# Nanobody substitutions against a Streptomyces homeobox domain-containing protein

Target, a Streptomyces homeobox domain-containing protein, possibly one domain of it: MRCDLCGTFSTPGSQIHALVADSSAVYGQDPLLDGRRILTACSPQHLAELQHHYRQRPFVDVELWAGKVALALQRHPGGLSTRQLAQKTGLTVSQVEHAVIWRHENHPAPPPIEPAD

Starting nanobody, numbered sequentially along the chain: QVQLVESGGGLVQAGGSLRLSCAASGSIRNILVVGWYRQAPGKQRELVATIIGVDEIEYADSVKGRFTISRDNAKNTVYLQMNSLKPEDTAVYYCRHLLYDGGEPRDYWGQGTQVTVSS

All structures and binding effects here are computed predictions, not laboratory measurements.

## 1. R29K

The R29K variant's engagement with the target likely fades sharply. In the binder's CDR1, Arg29 hydrogen-bonds to target His17 and the backbone of Pro12 and Gln15, and rests against Gly13. Lysine keeps the charge with fewer hydrogen-bond donors, but the variant has no reliable pose, leaving the cause open. The starting design remains the template.

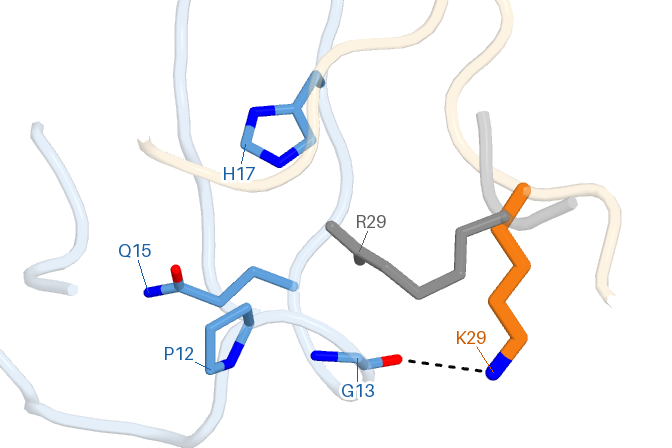
R29K near target Pro12, Gly13, Gln15 and His17, with the old side chain gray, the new one orange and target residues blue. Here and below, any dashes link polar atoms that lie close in one sampled model; the text counts only contacts that most of the models share.

## 2. D101R

After D101R, the binder is predicted to gain affinity over the template. Neither side chain at this CDR3 position holds a steady target contact, but binder Tyr100 now reaches target Met1, and binder Pro105 meets target Leu33. The charge reversal may act indirectly by resettling the loop. D101R is carried forward.

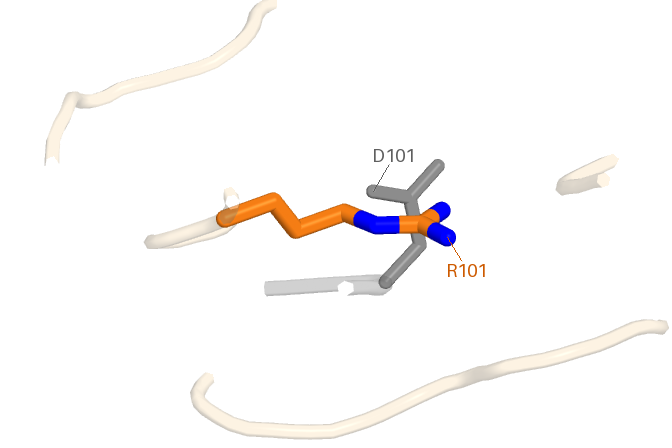
D101R, with no target residue near enough to draw.

## 3. N30K and L32F

With N30K and L32F in CDR1, the complex is expected to form much less readily. Binder Asn30 lies against target His17 and hydrogen-bonds to its backbone, while binder Leu32 packs against target Leu19 and Ile38. Larger side chains may crowd these strand residues, though no dependable pose emerges. Both substitutions are dropped.

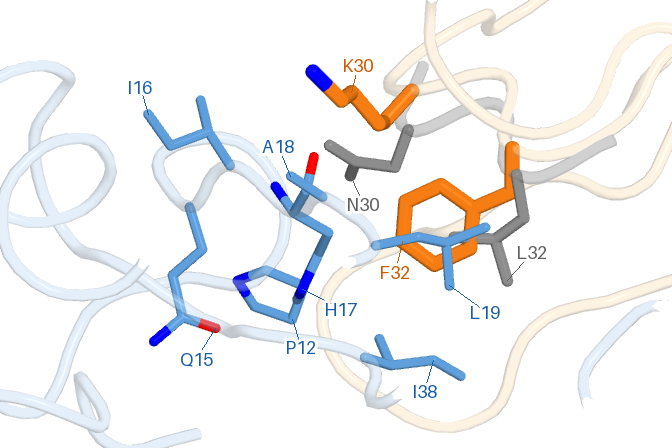
N30K and L32F near target His17, Leu19 and Ile38.

## 4. G53V, R96S and P105A

This variant's engagement likely weakens greatly. Serine cannot keep binder Arg96's salt bridge to target Asp30, and the pose shifts. In CDR2, position 53 moves from the edge of target Leu19 to Glu97, while position 105 leaves target Tyr27 and Leu33 for His104. Binder Arg29 also loses contacts. The template stands.

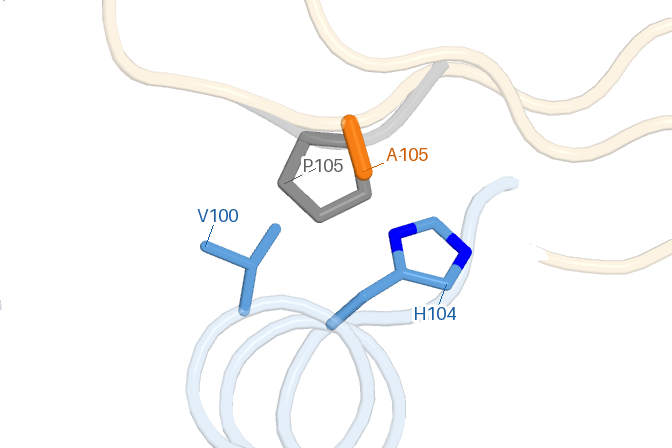
P105A with target Val100 and His104.

## 5. I52P, R96L and L98M

After I52P, R96L and L98M, the binder shows a predicted loss in affinity. Binder position 52 gives up target Arg36 and only grazes Leu19, while Leu96 forfeits the Asp30 salt bridge. Met98 extends its predecessor's packing from target Leu33 to Leu32 as well. New packing by binder Leu32 and Tyr37 apparently cannot offset these losses and several at Arg29. Nothing is kept.

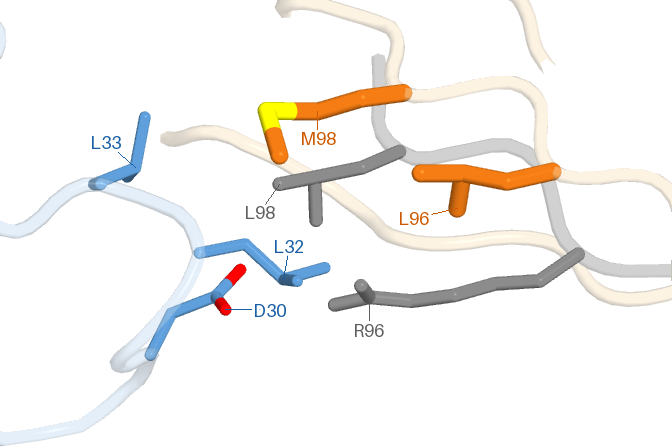
R96L and L98M near target Asp30, Leu32 and Leu33.

## 6. R96Y

With R96Y alone, the complex is predicted to form far less readily, and no convincing pose remains. Tyrosine is bulky and uncharged, so it cannot replace arginine's salt bridge to target Asp30. This isolated substitution suggests that the charge pair anchors CDR3. Arg96 stays.

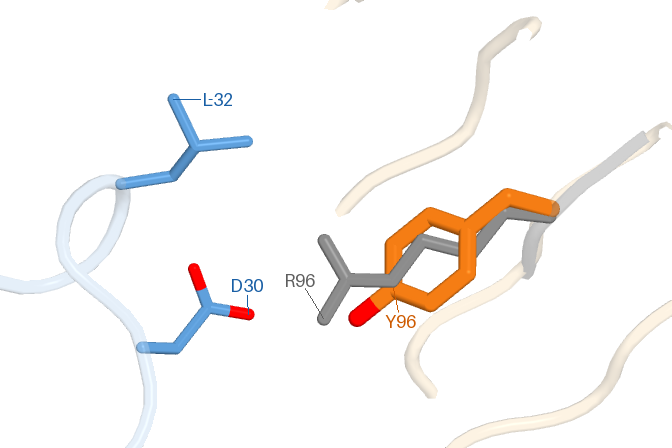
R96Y near target Asp30 and Leu32.

## 7. V33Y, E104D and P105V

This variant's engagement likely drops steeply. Binder Tyr33 packs against target Leu32, which valine only brushed. However, Asp104 loses glutamate's faint contact with target Tyr27, and Val105 trades proline's packing on Tyr27 and Leu33 for a glancing touch of Gln29. Binder Arg29 also loses its bond to Pro12. Looser CDR3 packing may contribute, and the template is unchanged.

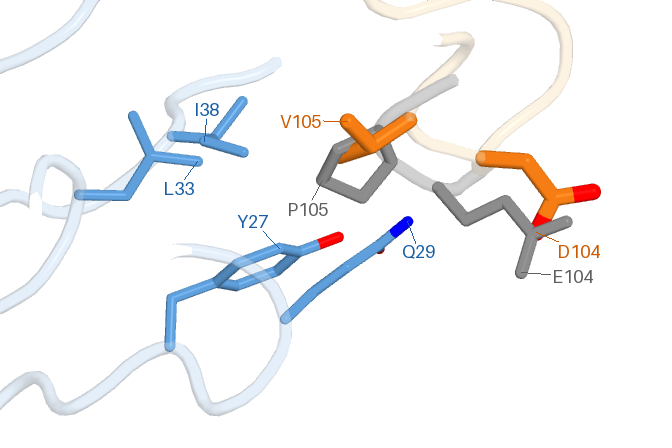
E104D and P105V near target Tyr27, Gln29, Leu33 and Ile38.

## 8. V33I and P105F

After V33I and P105F, the binder is expected to gain affinity. Binder Ile33, one carbon larger than valine, turns light contact with target Leu32 and Leu33 into packing. Phe105 keeps proline's partners, target Tyr27 and Leu33, and adds Gln29, Ile38 and Pro115. Binder Glu58 regains a salt bridge with target Arg36, although Arg29 and Leu98 shed contacts. Fuller coverage of this largely nonpolar surface plausibly explains the gain, and both substitutions join the template.

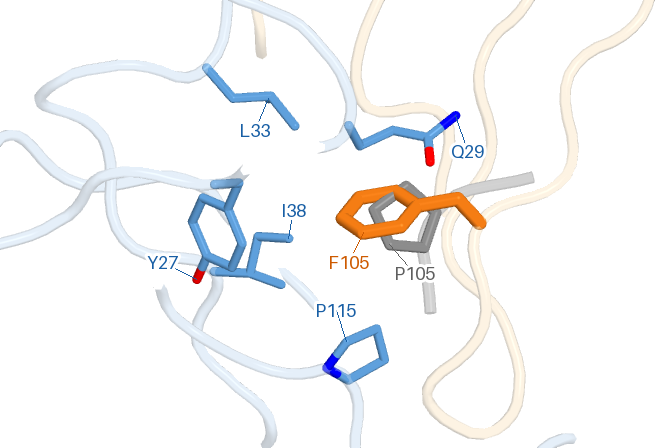
P105F among target Tyr27, Gln29, Leu33, Ile38 and Pro115.

## 9. R29S and I33A

With R29S and I33A, the modelled complex forms less readily. Binder Ser29 loses arginine's hydrogen bonds to the backbone of target Gly13 and Gln15. Ala33 scarcely reaches target Leu32, whereas isoleucine covers both Leu32 and Leu33. Binder Asn30 also releases His17, and Phe105 releases Gln29. Either substitution could be responsible, and neither is adopted here.

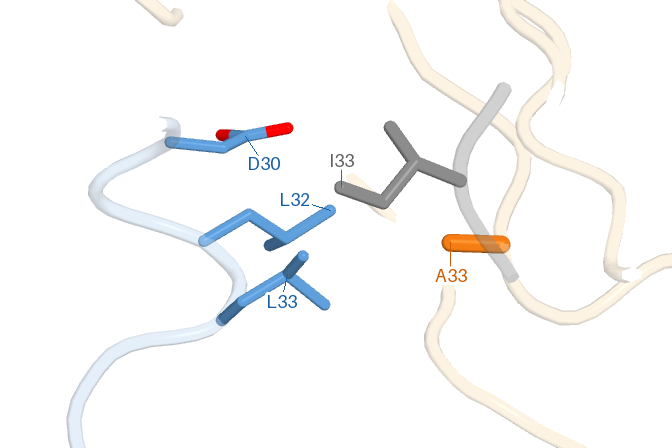
I33A near target Asp30, Leu32 and Leu33.

## 10. R29Y and Y100S

This variant's engagement likely falls markedly, and its pose is uncertain. Tyr29 replaces the arginine that bonds to the target's backbone, while Ser100 removes a ring lying across target Met1, His17 and Ile38. Serine is probably too small to cover that surface, though the two effects cannot be separated. The template stands.

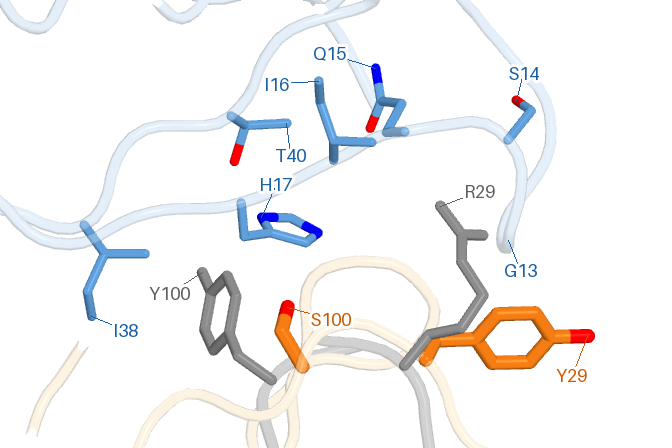
R29Y and Y100S near target Gly13, Gln15, His17 and Ile38.

## 11. R96Y and G103W

After R96Y and G103W, the binder shows a large predicted loss in affinity and no settled pose. The salt bridge to target Asp30 is again removed, and tryptophan adds bulk where binder Gly103 skims target Met1, Pro115 and Ala116. R96Y is already damaging alone, so this reveals little about position 103. Both are discarded.

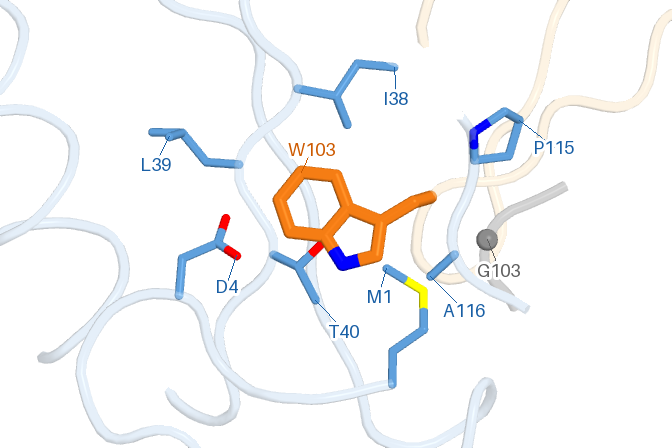
G103W near target Met1, Pro115 and Ala116.

## 12. R29S, N30G and L99I

With R29S, N30G and L99I, the complex is expected to form more readily. Binder Ser29 gives up arginine's backbone hydrogen bonds, and Gly30 retains only a trace of asparagine's contact with target His17. Position 99 has no steady partner before or after. The sole gain is binder Leu98 meeting target Leu33 again, so contacts explain little, although glycine might let CDR1 relax.

All three substitutions enter the template. Arg29's bonds appear dispensable here, which points toward I33A in variant 9 without proving it responsible.

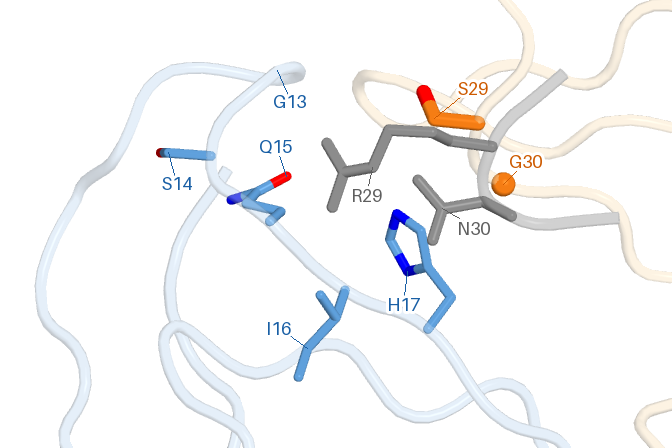
R29S and N30G near target Gly13, Gln15 and His17.

## 13. T50D and R96N

This variant's engagement likely fades substantially. In CDR2, aspartate puts a charge where binder Thr50 packs against nonpolar target Leu32, and neutral Asn96 cannot form the salt bridge to Asp30. The binder adopts another pose, with both new residues just brushing target Met1 and Asn96 also grazing Pro12. Neither is kept.

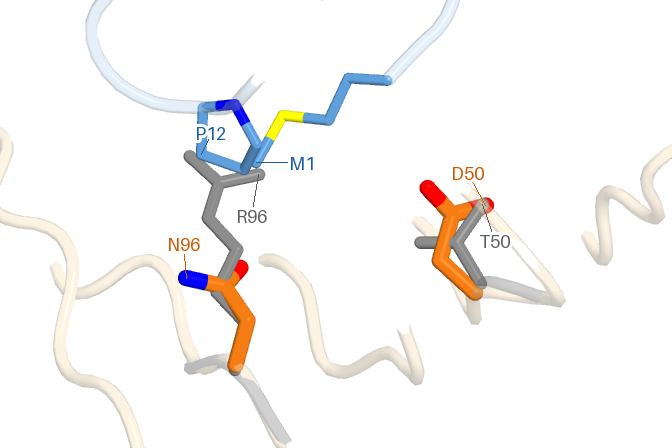
T50D and R96N with target Met1 and Pro12.

## 14. I33Q, G53P and F105K

After I33Q, G53P and F105K, the binder is predicted to lose much of its affinity, with no reliable pose. Polar Gln33 replaces the isoleucine against target Leu32 and Leu33, and charged Lys105 replaces the ring against Tyr27, Gln29, Leu33 and Ile38. Both seem poorly suited to those surfaces, while Pro53 may constrain CDR2 near target Leu19. The template stands.

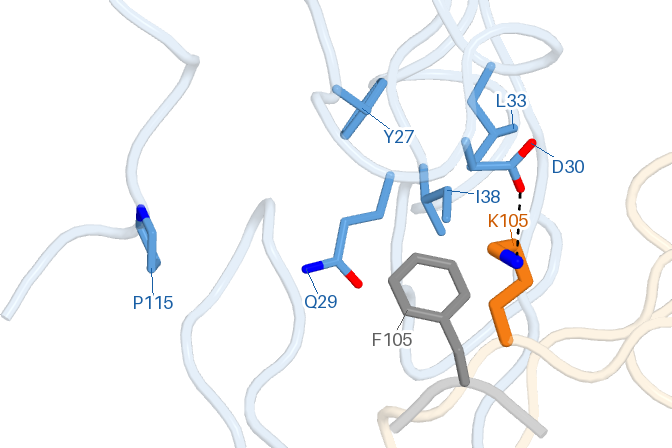
F105K near target Tyr27, Gln29, Leu33 and Ile38.

## 15. L32F, T50M and E104P

With L32F, T50M and E104P, the modelled complex forms far less readily and lacks a clear pose. Binder Phe32 adds bulk where leucine meets target Leu19 and Ile38, as does Met50 where threonine meets target Leu32. Pro104 stiffens CDR3 where glutamate grazes target Pro115. Crowding is plausible, but L32F is never tested alone. All three are dropped.

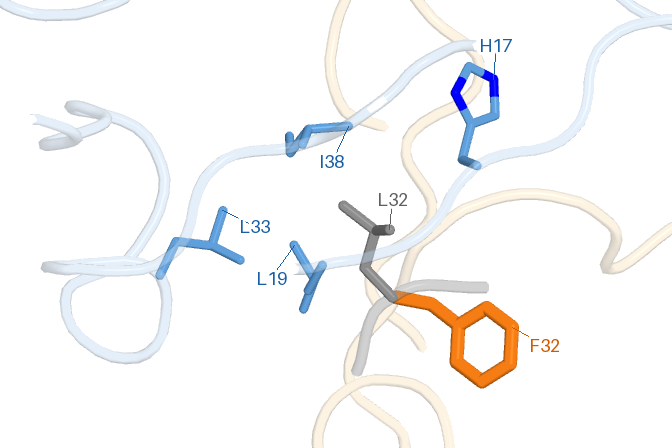
L32F near target His17, Leu19, Leu33 and Ile38.

## 16. I52M and F105I

This variant's engagement likely weakens sharply. Binder Met52 keeps target Arg36 but exchanges Leu32 for Leu19, and Ile105 touches the same four residues as phenylalanine. Binder Thr50 also loses target Leu32, and Leu98 loses Gln29. Poorer coverage of target Leu32 may matter, as may the missing ring, but these changes hardly explain so large a drop. The template stands.

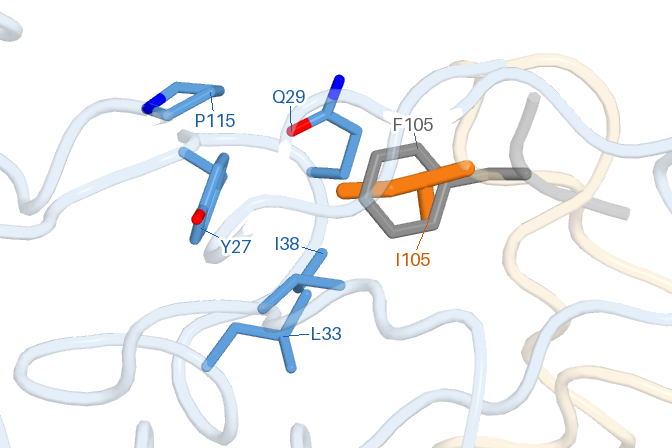
F105I among target Tyr27, Gln29, Leu33, Ile38 and Pro115.

## 17. L98I

After L98I, the binder shows a large computed loss in affinity. Binder Leu98 packs against target Gln29 and Leu33, whereas isoleucine, which branches nearer the backbone, meets Asp30 instead. Binder Ile52 loses target Leu32, although binder Leu32 and Ile33 gain His17 and Leu19, respectively. Because the two side chains are isomers, shape probably decides the result. Leu98 stays.

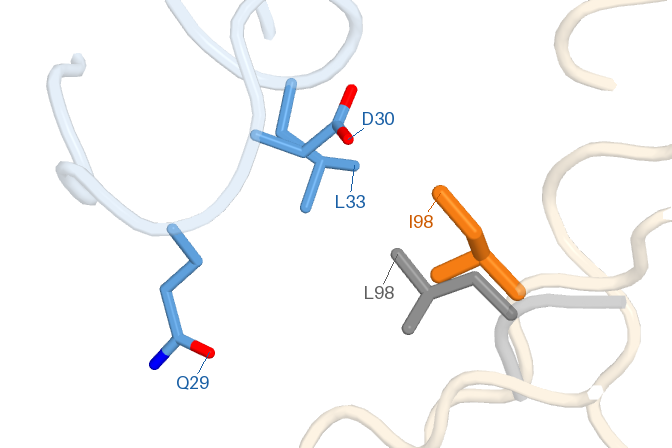
L98I near target Gln29, Asp30 and Leu33.

## 18. R101M

With R101M, the complex is expected to form about as readily. Binder Arg101 by now packs against target Pro12, and methionine does likewise. Positive charge therefore seems unnecessary, and the earlier benefit of D101R may come from removing aspartate or lengthening the side chain. The template keeps Arg101.

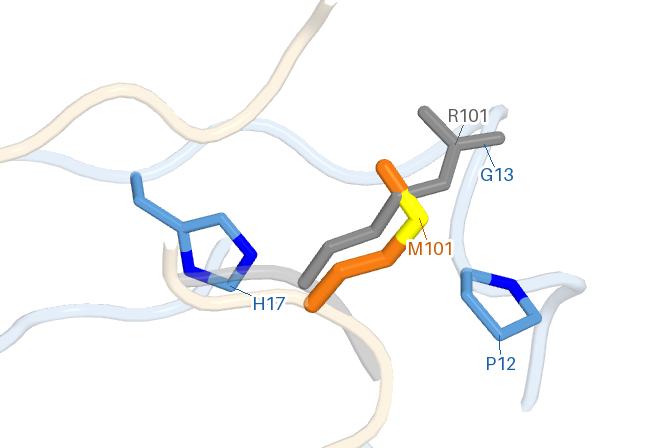
R101M near target Pro12, Gly13 and His17.

## 19. I52Q, G103I and E104T

This variant's engagement likely declines steeply, leaving no trustworthy pose. Gln52 puts a polar amide where binder Ile52 packs against target Leu32 and Arg36. Ile103 and Thr104 introduce branched side chains where CDR3 skirts target Met1, Pro115 and Ala116. Lost nonpolar packing or loop strain could contribute, and none is kept.

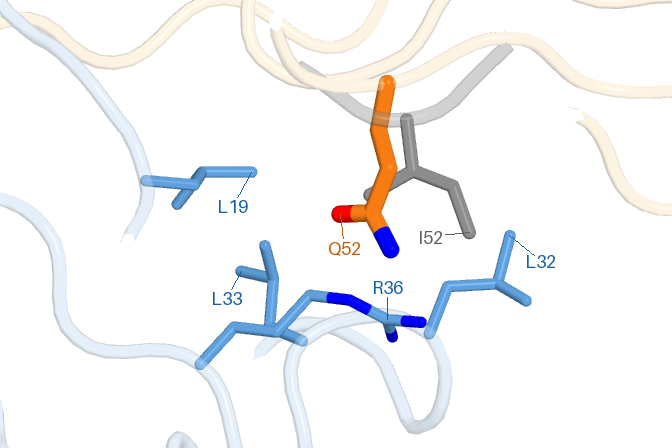
I52Q near target Leu19, Leu32, Leu33 and Arg36.

## The final design and what the target favors

The best design is variant 12, which carries R29S, N30G, V33I, L99I, D101R and P105F. It is predicted to bind far better than the start, with a confidently modelled interface.

Final sequence: QVQLVESGGGLVQAGGSLRLSCAASGSISGILIVGWYRQAPGKQRELVATIIGVDEIEYADSVKGRFTISRDNAKNTVYLQMNSLKPEDTAVYYCRHLIYRGGEFRDYWGQGTQVTVSS

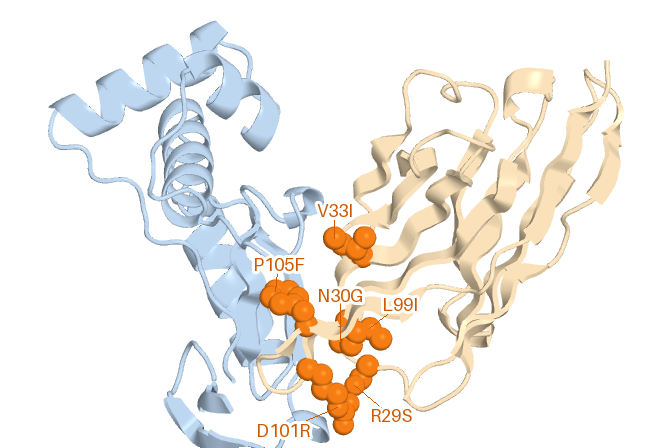
The final complex, with the target pale blue, the binder pale orange and side chains that differ from the start as orange spheres.

The predictions favor a closely fitted nonpolar core with complementary charges beside it. Binder Arg96 pairs with target Asp30, and every variant replacing it fares worse. Binder Glu56 and Glu58 pair with target Arg36, though neither is varied.

The target's helical Leu32 and Leu33 favor medium-sized, largely nonpolar partners, supplied by binder Ile33, Thr50, Ile52 and Leu98. Binder Leu32 covers target Leu19 and Ile38. Aromatic rings suit the broader surfaces, with binder Tyr100 across Met1, His17 and Ile38, and Phe105 across Tyr27, Gln29, Leu33 and Ile38. Position 101 accepts arginine or methionine against target Pro12, while positions 29 and 30 can be small, at least alongside Ile99.

The predictions argue most directly against R96Y, L98I and, in the starting design, R29K. Combined substitutions more tentatively disfavor extra bulk at binder position 32, polar or charged replacements in the core, and loss of either aromatic ring.